Side-chain requirements of a minibinder against a Paracoccaceae response regulator

A methionine lies on a helix of the target, a response regulator from Paracoccaceae, with leucine, isoleucine and valine as neighbours. Acidic residues follow along the same helix, and a nearby loop carries a proline and an arginine. The starting design against this surface is a helical minibinder of 65 residues.

Target sequence: MTPADPAPPADERPLVLVVEDDLILGMTLVDDLEEAGFAVAGPARSVAEAIRLLAHQRPQAALLDIDLRGETSFPVARALHAQSVPFAFVSGNPPSSLPPEFETAMLLEKPVSPLLLATALEKLMQG

Starting binder sequence: SLMERVERIARENGLTEAEFDLFAYASLAAAGFEEAIDKFLRFFHAASRRSRRKIRRLLREVQAE

Structure prediction before any mutation:
Amino acid sequence: MTPADPAPPADERPLVLVVEDDLILGMTLVDDLEEAGFAVAGPARSVAEAIRLLAHQRPQAALLDIDLRGETSFPVARALHAQSVPFAFVSGNPPSSLPPEFETAMLLEKPVSPLLLATALEKLMQG
Amino acid sequence: SLMERVERIARENGLTEAEFDLFAYASLAAAGFEEAIDKFLRFFHAASRRSRRKIRRLLREVQAE
């Protein structure tokens, strides 16, 4: 790291959508991602809030907790796919299988370290 | 009540006005008050990492009660 290599400004950082219903965990994910050099939309606690954020911002990737309070994040995953935005699912109790439409989606098991988050997002953004 | 607990914890910890705003709106958002979400997001993204860490610890206290 050279002295002429400052942290990128917020508007130049790749934007990541975070969908997580536990507010404390969501705040932690945002801090970890910002330290890794990403900008963050969220945390969104529901499908409705995530869809609202997508209407106003275009993330380059997303991290989706599968289980949100009383619903799944699958409708958000469908919206992201329709916009060609790559995403990974995050779960503390990963299912044995995902619905067929998402069977090849990246799945991260909680807790997810900051290094694993950054690595997964870089892989997602490369295509 | 939720706000009585928020105010008590804020006093006990000497929160600044900015810290109190983040703490109060985060507590309301966490409790399911949807009208608090937009203000929570604004205060959260404006806050320093140090303030965010402090408020995360205090949120655990509110949720434990």

Every structure and binding outcome described here is predicted by computation, and none is measured. Each mutant is made from the best design so far, called the template, and is compared with it.

Mutant 1. The predicted verdict on A26F with F44N is strongly detrimental. In the template, binder F44 on helix 3 rests against target M27, V30 and P43, while binder A26 on helix 2 only grazes target L23. The mutant cannot be placed reliably on the target, so its contacts are unknown. Removing a ring from a hydrophobic patch and crowding a small position are both plausible causes, and neither mutation is kept.

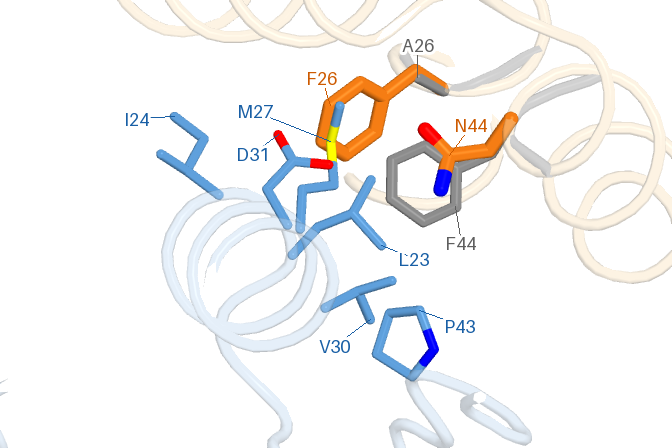
F44N and A26F laid onto the template's pose near target L23, M27, V30 and P43, with old side chains in gray, new ones in orange and target residues in blue. These views use one predicted model apiece and draw its polar contacts as dashes; a bond that most other predictions lack is treated as absent in the text.

Mutant 2. A30E is a predicted improvement on the template. Binder A30, on helix 2, touches target L23 and makes a backbone hydrogen bond to target R45; the glutamate keeps only the L23 contact. Elsewhere, binder R49 gains a salt bridge to target D31 and loses its packing against target E35. An acid near R45 may be electrostatically favorable, but these contacts do not clearly explain the gain. The mutant becomes the template.

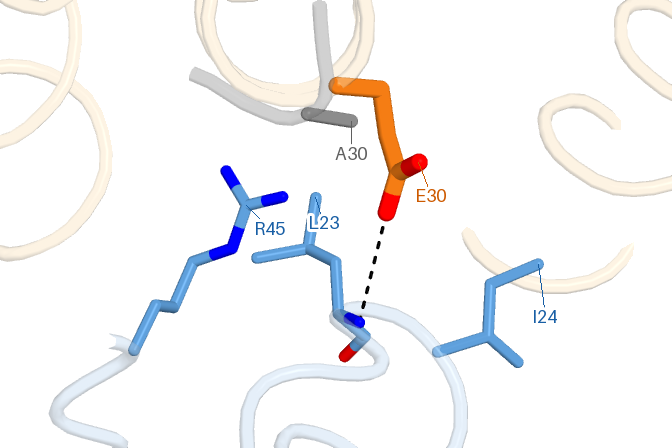
A30E beside target L23, I24 and R45.

Mutant 3. Following A29Y and Q63L, the complex shows improved predicted binding. Binder A29 offers only a backbone hydrogen bond to target R45. The tyrosine retains it, lies against target L23, R45 and E49, and adds hydrogen bonds to E49 and the R45 backbone. Binder position 63 hardly reaches target I24 before or after, and binder R49 loses its bridge to D31. The tyrosine is the likelier contributor, although the mutations are not tested separately. Both are carried forward.

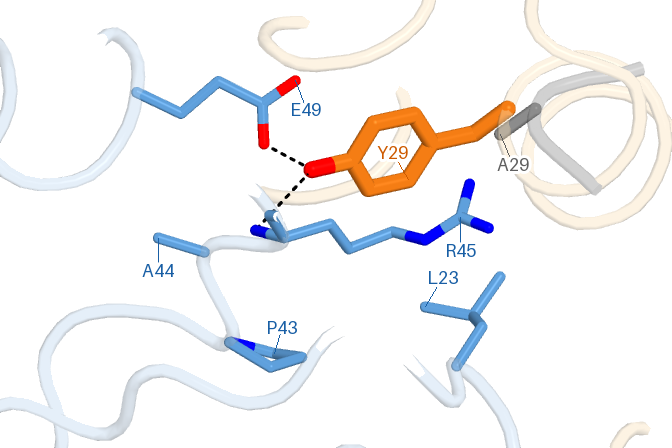
A29Y with target L23, P43, A44, R45 and E49.

Mutant 4. The combination of H45S and R60K is computed to be highly detrimental. Binder H45, on helix 3, forms a hydrogen bond to the backbone of target G42, whereas serine makes no persistent contact. At binder position 60, lysine meets target I24 as arginine does. The serine is probably too short to reach the loop, and the template is retained.

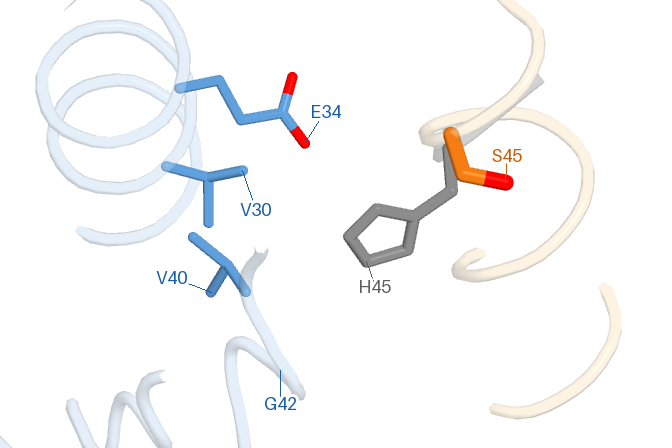
H45S near target V30, E34, V40 and G42.

Mutant 5. R60K alone gives essentially no predicted change from the template and is not adopted. Either side chain extends from helix 4 to lie against target I24. This result points to H45S as the source of the large loss in mutant 4, and suggests that the hydrogen bond to target G42 matters.

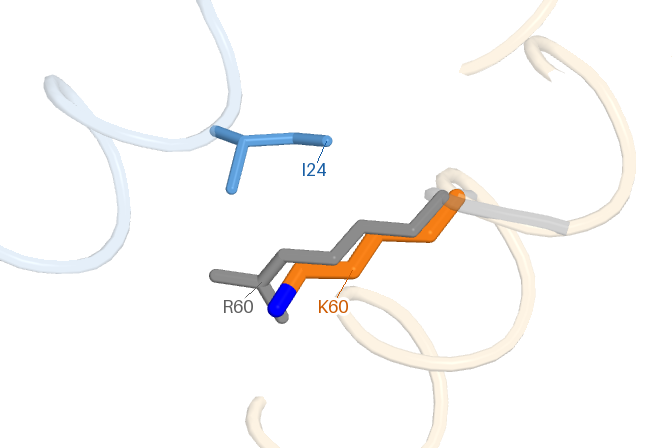
R60K beside target I24.

Mutant 6. With I37F, the modelled complex shows improved binding. Binder I37, on helix 3, contacts only target E49, while phenylalanine also reaches target A44, R52 and L53. The larger ring appears to fill the space between the target's loop and the following helix, covering nonpolar side chains and the aliphatic stems of charged ones. This mutant becomes the template.

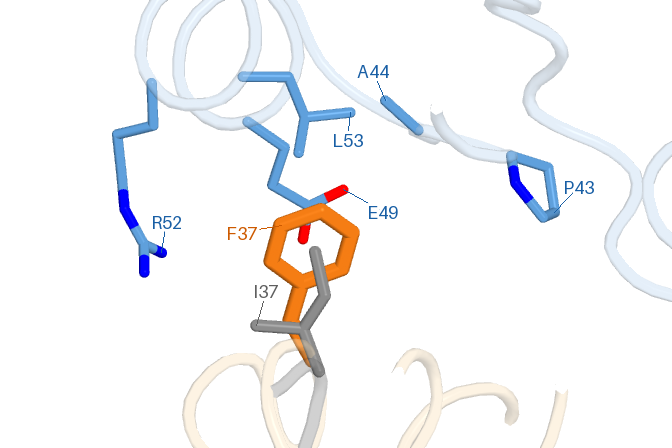
I37F among target A44, E49, R52 and L53.

Mutant 7. For A26M, the computed verdict is detrimental. The binder's alanine scarcely meets target L23, and the methionine reaches target M27. However, binder R56 loses its hydrogen bond and packing with target T28, and binder L59 loses contact with M27. Added bulk here seems to disturb the seating of helix 4, which would also fit mutant 1. The alanine stays.

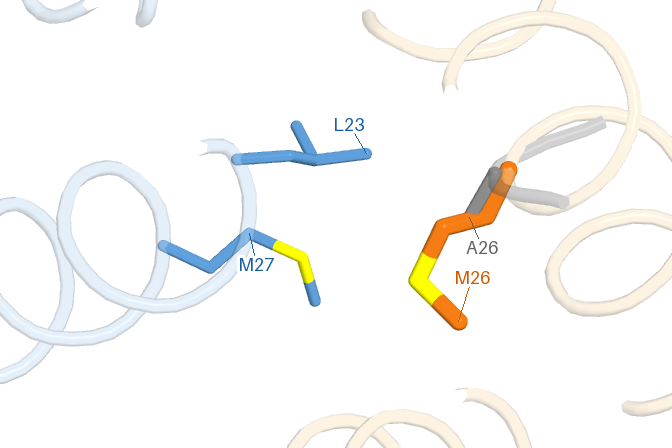
A26M next to target L23 and M27.

Mutant 8. R56I is a predicted regression from the template. Binder R56, on helix 4, runs along target M27 and T28, forming a hydrogen bond to T28 and a salt bridge to target D31. Isoleucine preserves only the M27 contact. New contacts elsewhere, including a bridge from binder R53 to D31, do not make up the difference. The position appears to need both the nonpolar stem and the charged tip of arginine, which is retained.

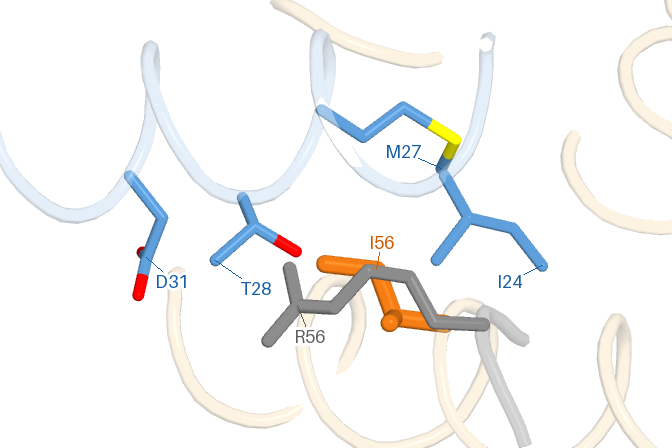
R56I with target I24, M27, T28 and D31.

Mutant 9. Following R60Q, predicted binding is about the same. Glutamine lies against target I24 just as the binder's arginine does, so the positive charge seems dispensable at this position. The template is unchanged.

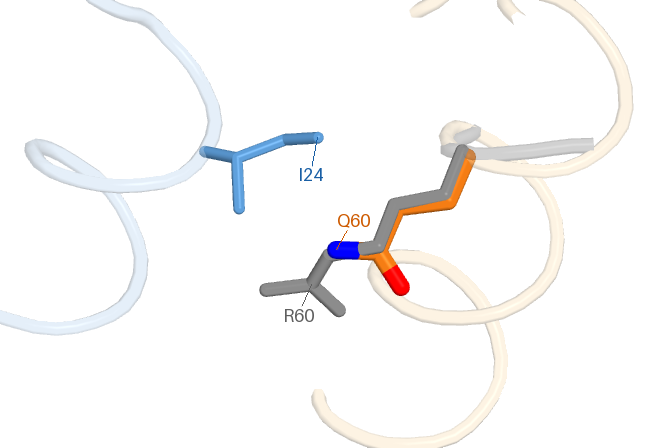
R60Q beside target I24.

Mutant 10. The L59R mutation is predicted to be detrimental. Binder L59, on helix 4, touches target I24 and M27, but arginine touches only I24. A salt bridge between binder E30 and target R45, present in the current template, also disappears. A likely cost is the placement of a charged group beside hydrophobic residues that offer it no partner. The leucine is kept.

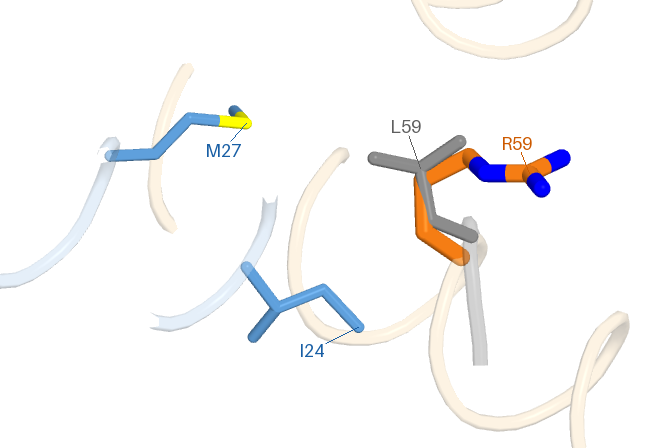
L59R near target I24 and M27.

Mutant 11. R60L is computed to be level with the template. Leucine only brushes target I24, against which the binder's arginine rests. A more hydrophobic side chain thus brings no closer contact with this nonpolar neighbour, and the mutation is not carried forward.

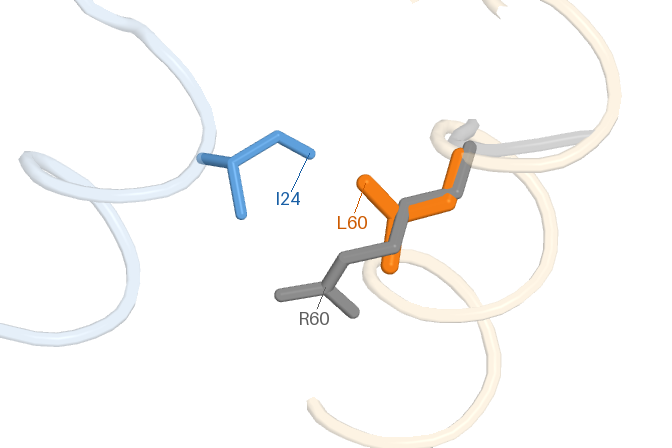
R60L beside target I24.

Mutant 12. After R60V, the complex shows essentially unchanged predicted binding. The short, branched valine gives up most of the arginine's contact with target I24 at no evident cost. Together with the lysine, glutamine and leucine mutants, this suggests that binder position 60 is peripheral. The template stands.

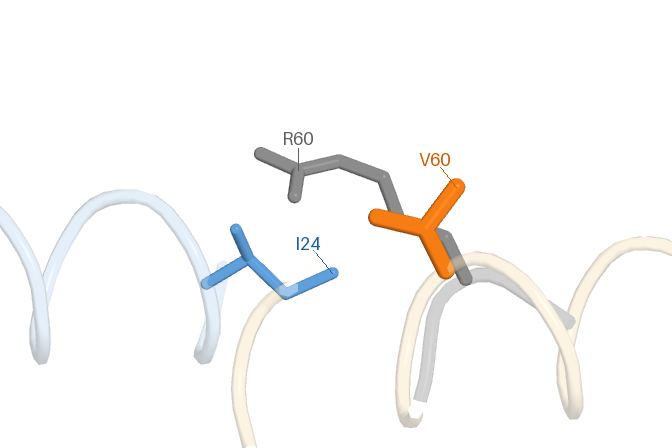
R60V beside target I24.

Mutant 13. The predicted effect of the reversion E30A is inconsequential. Alanine keeps the contact with target L23 and gives up the salt bridge to target R45, while binder L59 loses contact with target M27. Neither interaction seems essential. The gain in mutant 2 may have become redundant once binder Y29 and F37 were present, although the contacts do not establish this. E30 remains in the template.

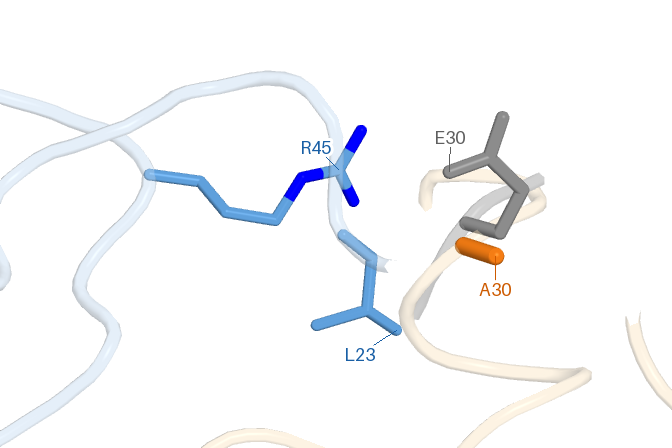
E30A with target L23 and R45.

Mutant 14. A26E with E30R is a large predicted regression. In the template, binder A26 lies at the edge of target L23, and binder E30 touches L23 and pairs with target R45. No dependable arrangement emerges for the mutant, so contacts cannot explain the result. Glutamate may be too large and polar for position 26, and arginine may be repelled by R45. Both mutations are discarded.

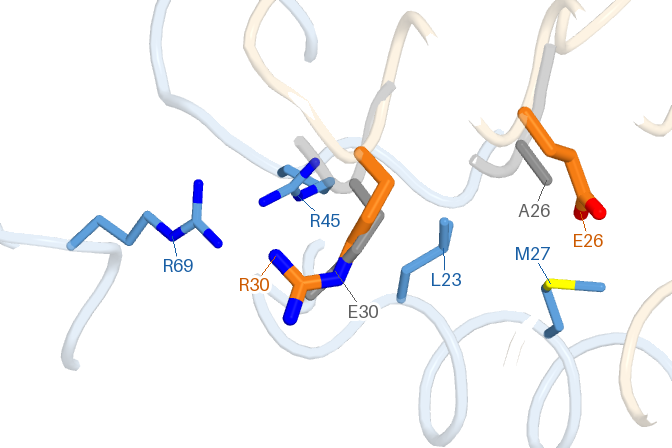
E30R and A26E with target L23, M27, R45 and R69.

Mutant 15. Following Y29F and E30A, modelled binding is about the same. Phenylalanine keeps the tyrosine's contacts with target L23, R45 and E49 and its backbone hydrogen bond to R45, but lacks the bonds made by the hydroxyl. Alanine again keeps L23 and loses the salt bridge. The ring therefore seems to matter more than the hydroxyl at binder position 29. The template is retained.

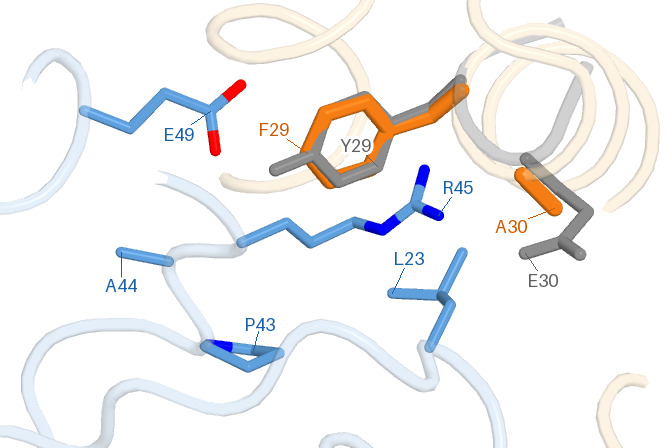
Y29F and E30A near target L23, R45 and E49.

Mutant 16. For R49Y, the computed verdict is neutral. Binder R49, on helix 4, lies against target D31 and forms salt bridges with target D31 and E35. Tyrosine instead rests on target D31 and E34 and donates a hydrogen bond to E34. One set of polar contacts apparently substitutes for the other, and the template stays as it is.

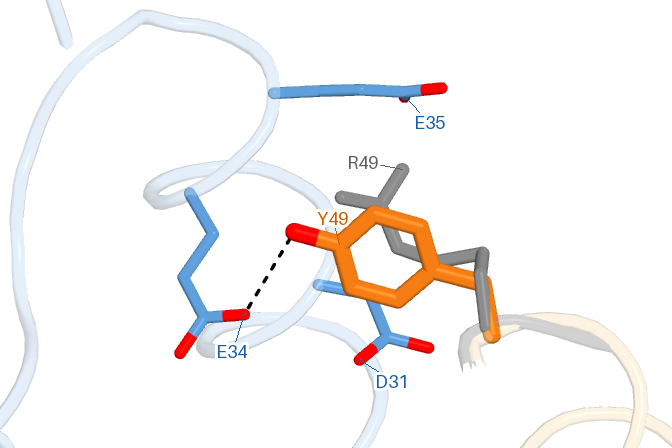
R49Y facing target D31, E34 and E35.

Mutant 17. F40H with R49Q is predicted to fall behind the template. Binder F40, on helix 3, spans target L23, M27 and P43, whereas histidine meets only L23. Glutamine touches target D31 and E35 without the arginine's salt bridges. Binder Y29, F37 and F44 also lose contacts with the target's loop. Since position 49 tolerates losing its charge in mutant 16, a polar ring in the hydrophobic patch is the likelier cause, though it is not isolated. Neither mutation is kept.

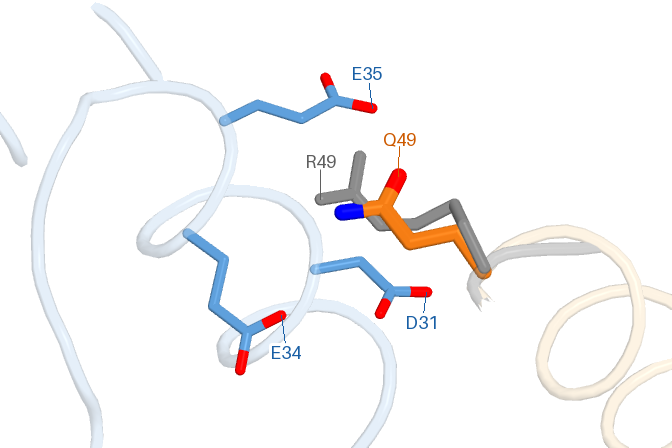
R49Q facing target D31, E34 and E35.

Mutant 18. Following Y29R and F44L, the complex shows severely impaired predicted binding. Arginine forms a salt bridge to target E49 and a hydrogen bond to the backbone of target P43, but loses the tyrosine's contact with target L23 and brings a like charge close to target R45. Leucine keeps target M27 and P43 but, unlike phenylalanine, misses V30. Other contacts rearrange, with binder E30 pairing with target R69 and binder F40 leaving M27. Repulsion and poorer hydrophobic coverage may both contribute, and the template is retained.

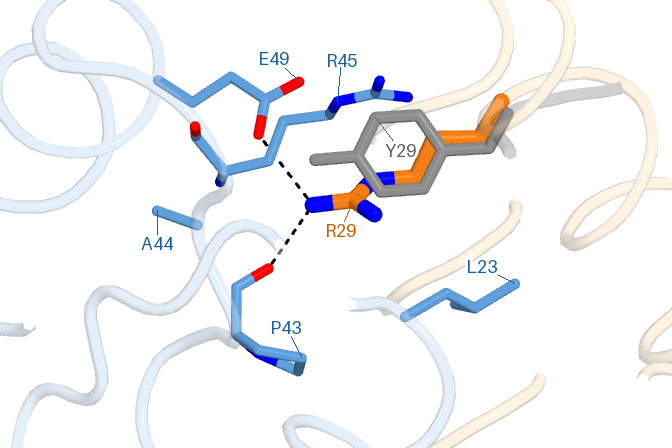
Y29R with target L23, P43, A44, R45 and E49.

The best design overall is mutant 6, which carries A29Y, A30E, I37F and Q63L. It is predicted to bind far better than the starting design, and its interface is modelled with confidence.

Final binder sequence: SLMERVERIARENGLTEAEFDLFAYASLYEAGFEEAFDKFLRFFHAASRRSRRKIRRLLREVLAE

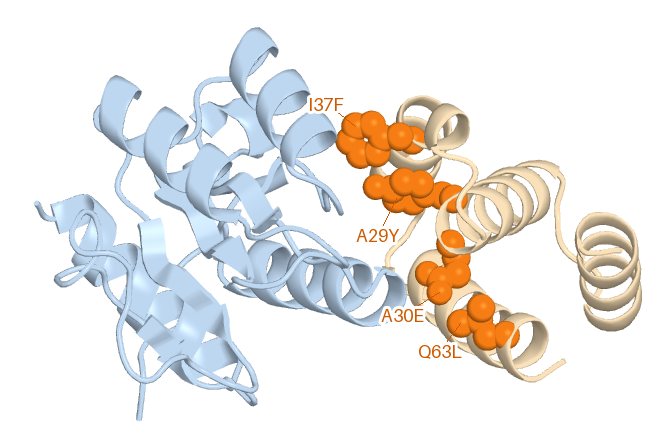
The whole final complex, with the target in pale blue, the binder in pale orange and the side chains that differ from the start as orange spheres.

Against this target, the predictions favor a binder with an aromatic face. Binder F40 and F44 cover the patch formed by target L23, M27, V30 and P43, although the evidence for each comes from double mutants. Phenylalanine at binder position 37, and tyrosine or phenylalanine at 29, extend that face across the target's loop towards E49. Around these rings, the predictions favor histidine at binder position 45 to reach the backbone of target G42, arginine at 56 to engage target T28 and D31, and leucine at 59 beside target I24 and M27. Binder R52 pairs with target D31 and E34, binder D38 pairs with target R52, and binder L41 touches target G42, but these positions are untested.

The binder has more freedom at position 60, which accepts every replacement tried, at 49, which accepts tyrosine, and at 30, where alanine and glutamate serve about equally in the final design. Position 26 is best left small. The predictions disfavor shortening the side chains at 45 and 56 or placing a positive charge at 59. With less certainty, because these mutations come in pairs, they also disfavor smaller or more polar residues at 40 and 44, and arginine at 29 or 30, next to target R45.